Side-chain substitutions in a minibinder against adenovirus E1B small T-antigen

The chosen site on the E1B protein (small T-antigen) of human adenovirus B serotype 7 poses a mixed chemical problem. Its helices place hydrophobic side chains beside charged ones, while an adjoining proline-rich loop exposes a tryptophan and polar backbone groups. A binder must cover the nonpolar surface without leaving those polar groups short of partners.

Target sequence: MEVWAILEDLRQTRLLLENASDGVSGLWRFWFGGDLARLVFRIKQDYREEFEKLLDDIPGLFEALNLGHQAHFKEKVLSVLDFSTPGRTAAAVAFLTFILDKWIRQTHFSKGYVLDFIAAALWRTWKARRMRTILDYWPVQPLGVAGILRHPPTMPAVLQEEQQEDNPRAGLDPPVEE

Starting design, a helical minibinder of 94 residues: MDWAKDLSADERRLLLAALDAYERYIEAHERYEESKGDGEAREDAYFEFLDARADFKSALRDFGEISSVFLKVVDFFKKGPREEFRKLKEKLRR

In silico complex, binder last:
């Protein structure tokens, strides 16, 4: 999906945040921002009240960020982002763009620093979630040379004495060749 | 492999660890596939295979936590010829 593909690349993640931010004019966004940035910007505007309420529950967030203290941001913002669908991902990006816009107005850091910080944070959080999924579903068998090892290991009969559950999916799943 | 040229020292060290763990994982799988009959020896080989897989996943996770090229490395482990694993290990040890 397009939003997920953009988030895999740090530079494109940064451009998406920038083009959806208040620092880019509506005319620029219309001609050069792309469909996704326009969508993210619209979500940011449509969900403004909800995003304000979320930030009200994180007192001192920007004061901490201005001092270089990231724990609040990681624990209260990054940890709760939802990337499970493209729409939820776009909303997560919109929330971070909302935070970006608010932070720029109350910091001595440059716009470039704030953008770099938020982009890196979004990119790292997305990558960690994707890495977890990849590793959780890694094939049981090593794939050796071009998938030569395709059959799943058979569980030894002695280990199966506890009876198979009513769930027919309790066994090992074979690797899927792509 | 253009991504391998720009690895940091930490990335090189962690990727080498992942490559070594992957080799042990392949070897443990081969030992289990070569074991015959039912019994303690085959059961032990099965658990050694599962442990080797867990060790590889842990090493790959350690690499991925610091690397911007994690997904390209994942593709390499899933699709790469065994000869390319050997070549990459030798290159990283220089």
């Amino acid at each position: 999906m397009e939003v997920w593909a953009i988030l895999e690349d740090l530079r494109q993640t940064r451009l998406l945040l920038e083009n959806a931010s208040d620092g880019v004019s509506g005319l620029w966004r219309f001609w050069f921002g792309g469909d996704l940035a326009r969508l993210v910007f619209r979500i940011k505007q449509d969900y403004r009240e909800e995003f304000e309420k979320l930030l009200d529950d994180i007192p001192g967030l920007f004061e901490a960020l201005n001092l270089g203290h990231q724990a609040h941001f990681k624990e209260k913002v990054l940890s709760v982002l939802d990337f499970s669908t493209p729409g939820r991902t776009a909303a997560a990006v919109a929330f971070l763009t909302f935070i970006l816009d608010k932070w720029i107005r109350q910091t001595h850091f440059s716009k470039g620093y704030v953008l770099d910080f938020i982009a890196a944070a979004l990119w790292r959080t997305w990558k960690a979630r994707r890495m977890r999924t990849i590793l959780d579903y890694w094939p049981v068998q090593p794939l050796g040379v071009a998938g030569i090892l395709r059959h799943p290991p058979t569980m030894p009969a002695v280990l199966q004495e506890e009876q198979q559950e009513d769930n027919p999916r309790a066994g090992l799943d074979p690797p899927v060749e792509e | 492999m253009d991504w391998a040229k720009d690895l940091s020292a930490d990335e090189r060290r962690l990727l080498l660890a992942a490559l070594d763990a992957y080799e042990r994982y392949i070897e443990a799988h081969e030992r289990y596939e070569e074991s015959k009959g039912d019994g303690e020896a085959r059961e032990d080989a099965y658990f050694e295979f599962l442990d080797a897989r867990a060790d590889f996943k842990s090493a790959l996770r350690d690499f991925g936590e610091i690397s911007s090229v994690f997904l390209k490395v994942v593709d390499f482990f899933k699709k790469g010829p065994r000869e390319e694993f050997r070549k990459l290990k030798e290159k990283l040890r220089r």

All structures and outcomes here come from computation, and no affinity has been measured. Each mutant is made from the best design so far and compared with it. Substituted residues belong to the binder, and the partners they touch belong to the target.

1. The first mutant combines A41K, S68D, L71F and K78R. Ala41 has no lasting contact, Ser68 touches Trp123, Leu71 meets Glu8 and Arg130, and Lys78 lies against Trp138 and Leu143. The set is predicted to boost binding and is carried forward. Phe71 adds Trp126, Lys127 and Ile134, while the other three positions gain no partners. The larger ring plausibly covers the helical surface better, although its effect is not isolated.

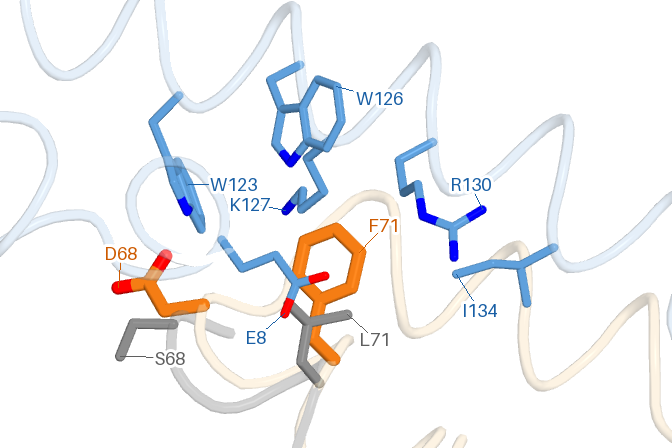
L71F and S68D, with old side chains gray and new ones orange, beside target residues in blue, including Trp123, Arg130 and Ile134. Here and below, any dashes link polar atoms that lie close in one sampled model; the discussion ignores those that don't recur across predictions.

2. Y22N, I26V, Y46H and F47E alter contacts along the target loop: Tyr22 and Ile26 touch Pro142, Tyr46 spans Pro153 to Pro156, and Phe47 meets Leu159. Predicted binding is essentially unchanged, and the mutant is set aside. The binder shifts, with Asn22 and Glu47 disengaged, Val26 against Gln141 and His46 hydrogen-bonded to Thr154. New contacts may offset those lost.

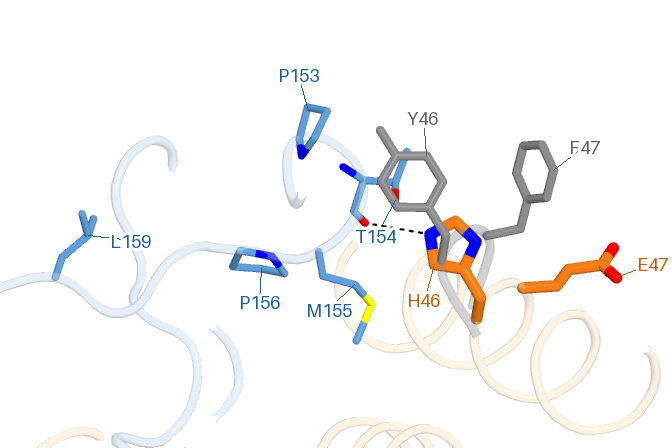
Y46H and F47E beside target Pro153, Thr154, Met155 and Leu159.

3. F56I and F70W replace Phe56, which rests on Trp138, and Phe70, which touches Lys127 and Met131. A large predicted loss follows, with no reliable placement of the binder. Isoleucine may leave a gap or tryptophan may crowd the target helix, but the effects cannot be separated.

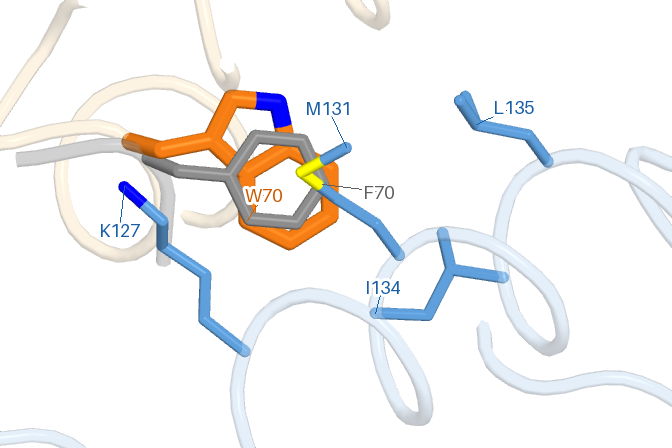
F70W near target Lys127, Met131, Ile134 and Leu135.

4. H29I and K57I remove hydrogen bonds to the target backbone, at His151 and Leu135 respectively. Predicted binding holds level, and neither is retained. In a shifted arrangement, Ile29 meets Pro142 and Leu143, and Ile57 meets Leu135 and Trp138, suggesting that nonpolar contact compensates.

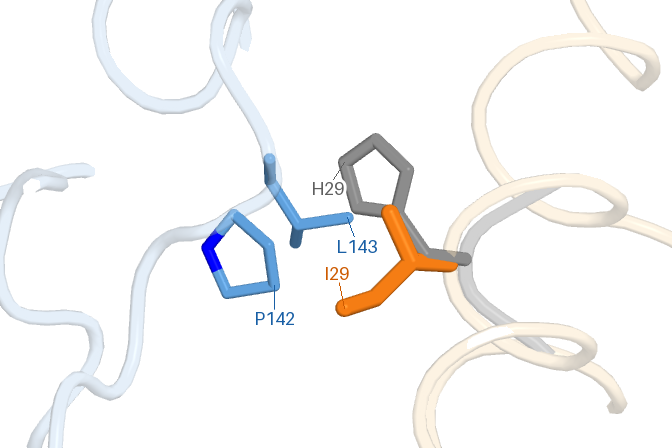
H29I beside target Pro142 and Leu143, with the old binder overlaid on the new pose.

5. R24K and L50M change two residues with no persistent target contact. The pair is predicted to improve binding and enters the best design so far. Lys24 stays clear and Met50 only grazes Val140, so their contacts do not explain the gain. Elsewhere, binder His29 and Phe49 pick up target Pro142, and binder Arg53 bonds to the Pro139 backbone, hinting at an indirect effect.

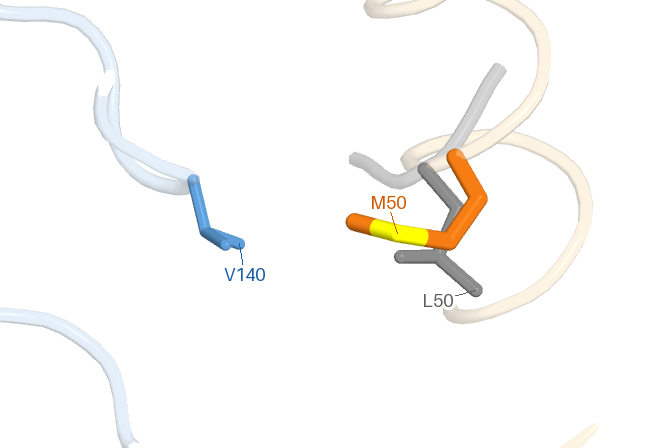
L50M beside target Val140.

6. R53H comes with V69D. Arg53 hydrogen-bonds to the backbone of Trp138 and Pro139 and touches Val140, whereas Val69 has no regular partner. The prediction scarcely moves, and the pair is not adopted. Although the binder shifts, His53 preserves those interactions and adds a bond to Asp173, so another polar side chain seems able to serve here.

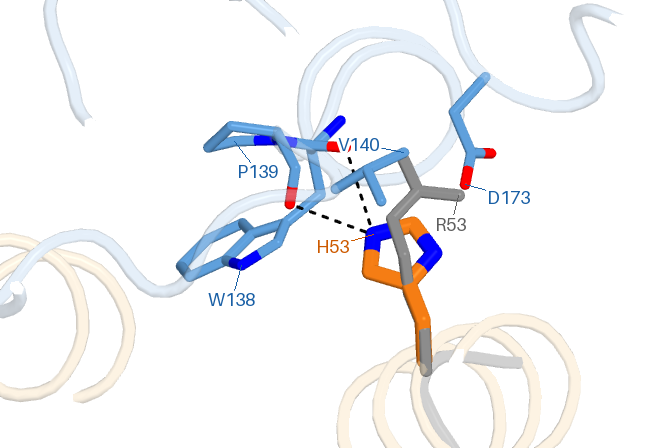
R53H with target Trp138, Pro139, Val140 and Asp173.

7. Y22L and R61M replace Tyr22, bonded to the Leu143 backbone, and Arg61, lying against Leu135. They are predicted to impair binding severely, and no dependable bound arrangement emerges. Losing either polar group could matter, though tyrosine was dispensable in mutant 2, which casts some suspicion on R61M.

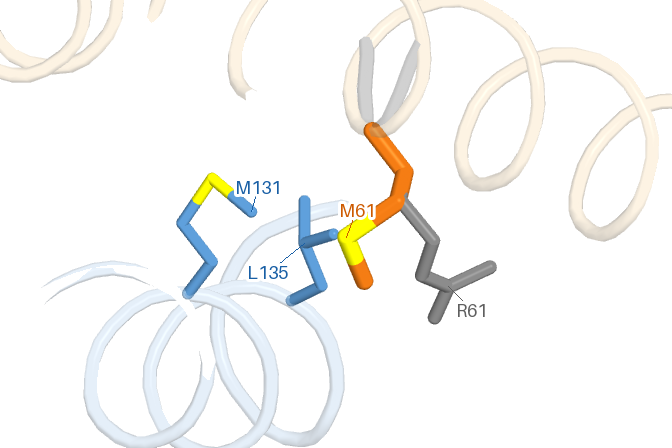
R61M near target Met131 and Leu135.

8. D68M and R78M exchange charged residues for methionine where Asp68 touches Trp123 and Arg78 touches Trp138 and Leu143. The result is a predicted gain, and both are kept. The binder repositions, leaving Met68 on Trp123 while Met78 contacts Trp138 and Pro139 and forms a backbone-to-backbone hydrogen bond with Val145. Flexible, uncharged chains probably suit these tryptophan surfaces, though either substitution could dominate.

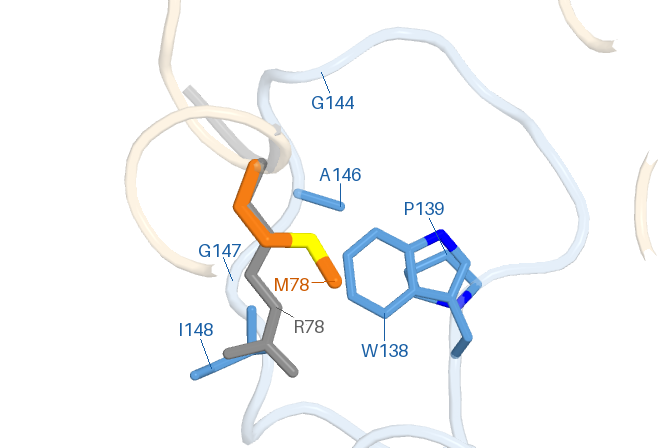
R78M near target Trp138, Pro139, Gly144 and Ala146.

9. E33H, M50D, L60M and K79S are made together. Leu60 contacts Leu135 and Trp138, Met50 and Lys79 merely brush Val140 and Gly144 respectively, and Glu33 is unengaged. Modelled binding stays much the same, so none is retained. In an altered pose, His33 bonds to Asp166, Met60 keeps only Leu135, and Asp50 and Ser79 lack partners. Gains and losses may cancel.

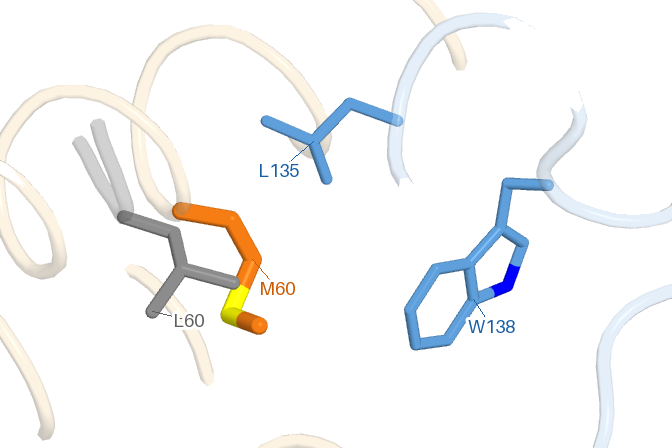
L60M beside target Leu135 and Trp138.

10. R53I and M78N change two residues that engage Trp138 and Pro139, Arg53 through hydrogen bonds and Met78 through packing. The mutant is predicted to diminish binding. Ile53 touches Pro139 and Val140 but has no side-chain donor, Asn78 moves to Pro152, Pro153 and Thr154, and binder Tyr25 loses its bonds to the loop. Disruption of this hydrogen-bond network is a likely cause.

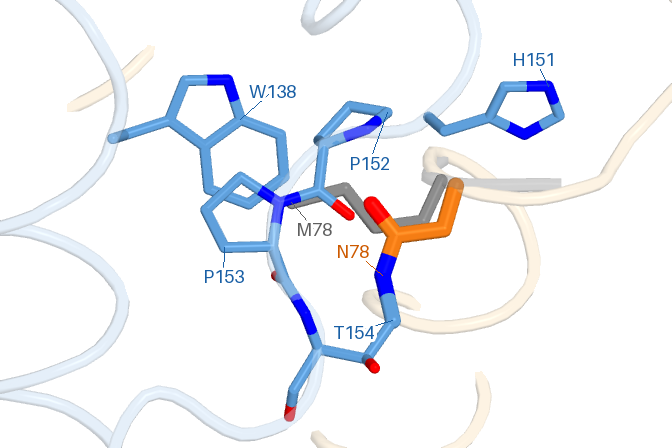
M78N with target Trp138, Pro152, Pro153 and Thr154.

11. This mutant carries Y25W, Y46M, M50F and S67L. Tyr25 bonds to the backbone of Pro139 and Val140, Tyr46 touches Leu159, Met50 skims Val140, and the Ser67 backbone bonds to Lys127. The predicted loss is large, and the binder cannot be placed with confidence. Added bulk at three positions may be responsible, but no single cause can be identified.

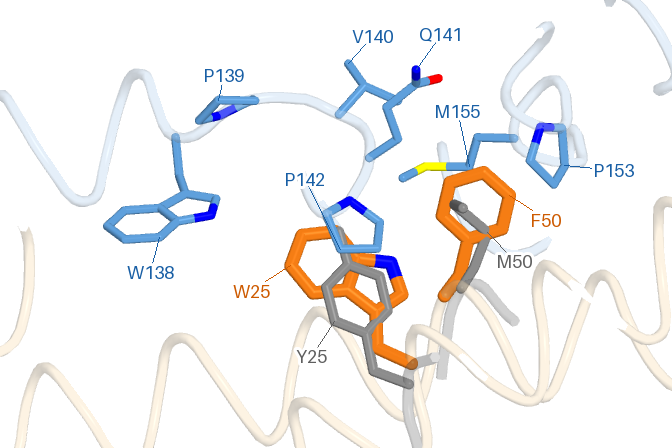
Y25W and M50F near the target loop from Trp138 to Pro142.

12. H29N and F71R replace His29, on Pro142, and Phe71, set among Glu8, Lys127, Arg130 and Ile134. The pair is predicted to diminish binding sharply and yields no trustworthy complex. Arginine would put positive charge beside two basic target residues, a plausible penalty, although H29N may contribute.

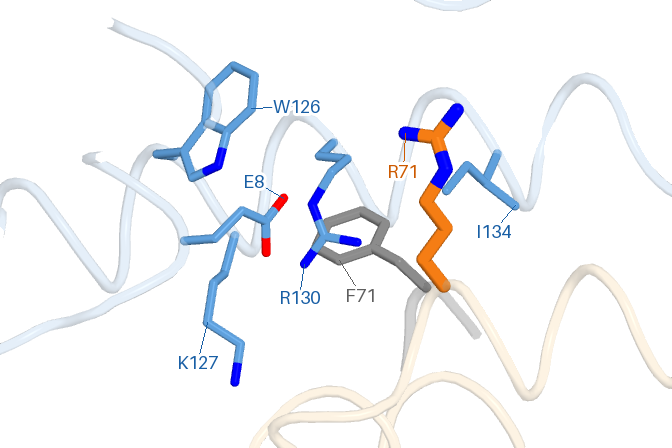
F71R among target Glu8, Lys127, Arg130 and Ile134.

13. F71L and M78K restore two starting residues, replacing Phe71 on the helical patch around Arg130 and Met78 on Trp138 and Pro139. Predicted binding falls steeply. Leu71 retains only Glu8, while Lys78 keeps Trp138 and reaches Leu143, Asp173 and Pro174 but loses Pro139 and the Val145 bond. This suggests that one or both positions contributed to the earlier gains.

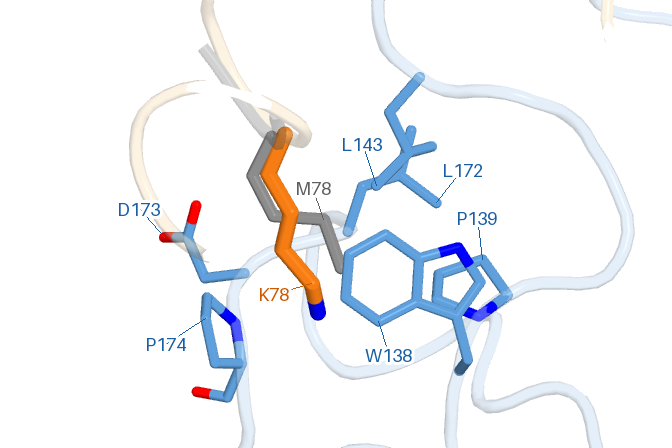
M78K with target Trp138, Pro139, Leu143 and Asp173.

14. Y32F and V74L alter Tyr32, which touches Leu159 and hydrogen-bonds to Glu162, and Val74, which sits against Ile134 and Trp138. Together they are predicted to impair binding. Phe32 touches only Val158. Leu74 keeps its partners, but the binder shifts, and its Phe71 leaves Ile134 and its Phe77 leaves Trp138. The missing hydroxyl or crowding by leucine could account for the loss.

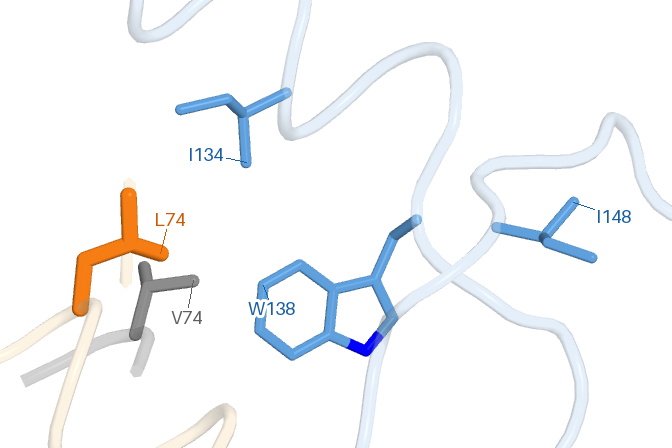
V74L beside target Ile134, Trp138 and Ile148.

15. Y46I and M78F replace Tyr46, on Leu159, and Met78, on Trp138 and Pro139. The predicted effect is neutral, and the best design so far stands. Ile46 disengages as the binder moves, while Phe78 keeps Trp138 and reaches Leu143, Leu149, His151 and Met155. Position 78 apparently accepts another large hydrophobic side chain.

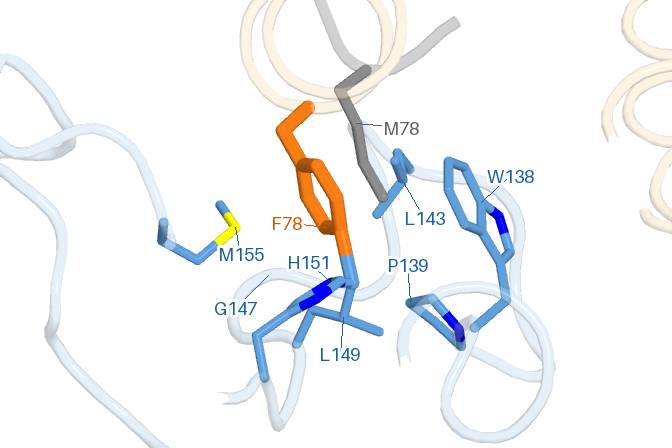
M78F with target Trp138, Leu143, Leu149 and Met155.

16. Y25L and Y46F change Tyr25, which covers Pro142 and bonds to the loop backbone, and Tyr46, which touches Leu159. A large predicted loss results. Neither new residue holds a contact, and binder Tyr22 and Ile26 slip off Pro142. Since other mutants tolerate replacing Tyr46, Y25L is the likelier cause.

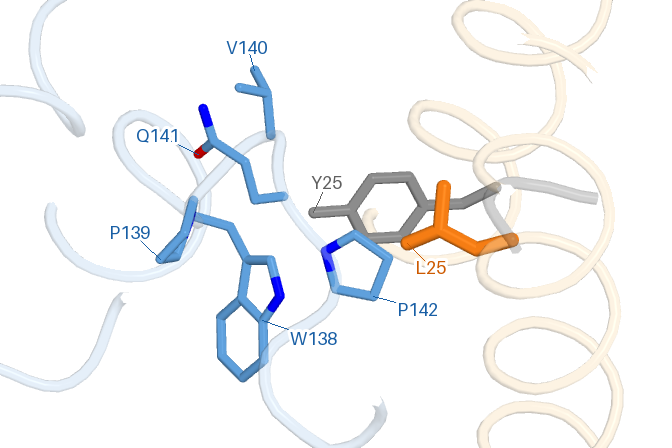
Y25L beside target residues Trp138 to Pro142.

17. R61V and V74I replace Arg61, against Leu135, and Val74, against Ile134 and Trp138. They are predicted to impair binding greatly. In the shifted complex, Val61 meets Met131, Ile74 keeps its partners, and binder Leu60 loses Trp138. Shortening one side chain or enlarging the other may unseat the helices, but the contacts do not settle which.

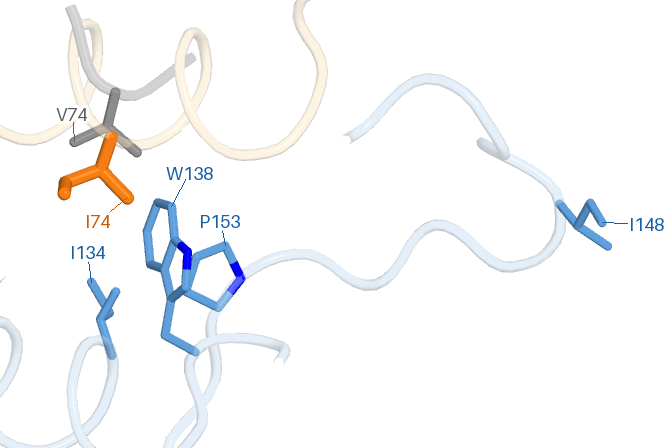
V74I near target Ile134, Trp138, Ile148 and Pro153.

18. Y25W and Y46H replace Tyr25, bonded to the Pro139 and Val140 backbone, and Tyr46, on Leu159. Predicted binding is comparable, and the mutant is not kept. With the binder repositioned, Trp25 spans Trp138 to Pro142 and retains the Val140 bond, while His46 meets Pro175 and bonds to Glu178. An aromatic hydrogen-bond donor seems to suit position 25, so Y25W alone is unlikely to explain mutant 11.

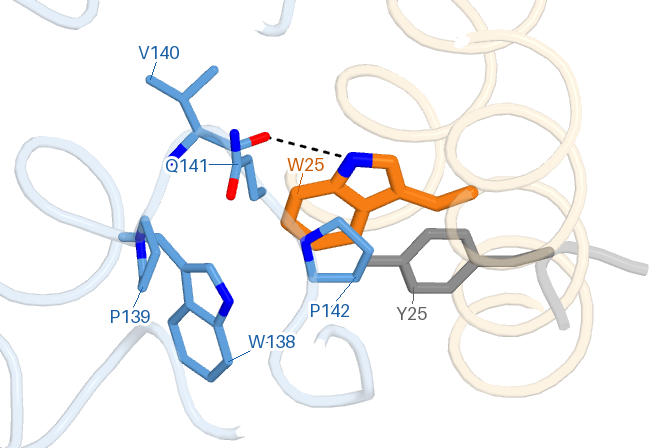
Y25W beside target residues Trp138 to Pro142.

The best design overall is mutant 8, which carries R24K, A41K, L50M, S68M, L71F and K78M relative to the start. It shows a large predicted gain over the starting design, and its interface is modelled with moderate confidence.

Final sequence: MDWAKDLSADERRLLLAALDAYEKYIEAHERYEESKGDGEKREDAYFEFMDARADFKSALRDFGEISMVFFKVVDFFMKGPREEFRKLKEKLRR

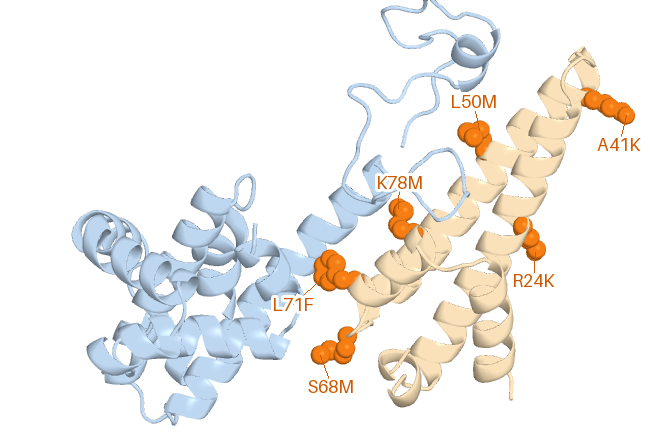
The final complex, with the target pale blue, the binder pale orange and side chains that differ from the start as orange spheres.

The predictions favor a binder that combines hydrophobic cover with hydrogen bonds to the target's loop backbone. On the target helices, they favor phenylalanine at binder position 71, with binder Phe70 on Met131 and Met68 on Trp123. Around target Trp138, they favor binder Phe56, Leu60, Phe77, a compact Val74 and a large nonpolar residue, methionine or phenylalanine, at 78. The backbone from Trp138 to Val140 appears best served by an aromatic donor at binder position 25 (tyrosine or tryptophan) and a polar donor at 53 (arginine or histidine). Binder position 46 seems more permissive.

The predictions disfavor mutants with aliphatic residues at 25 or 53, leucine or arginine at 71, lysine or asparagine at 78, a larger residue at 74, methionine or valine in place of Arg61, or F56I paired with F70W. Because every mutant carries several substitutions, each single-position preference remains an inference.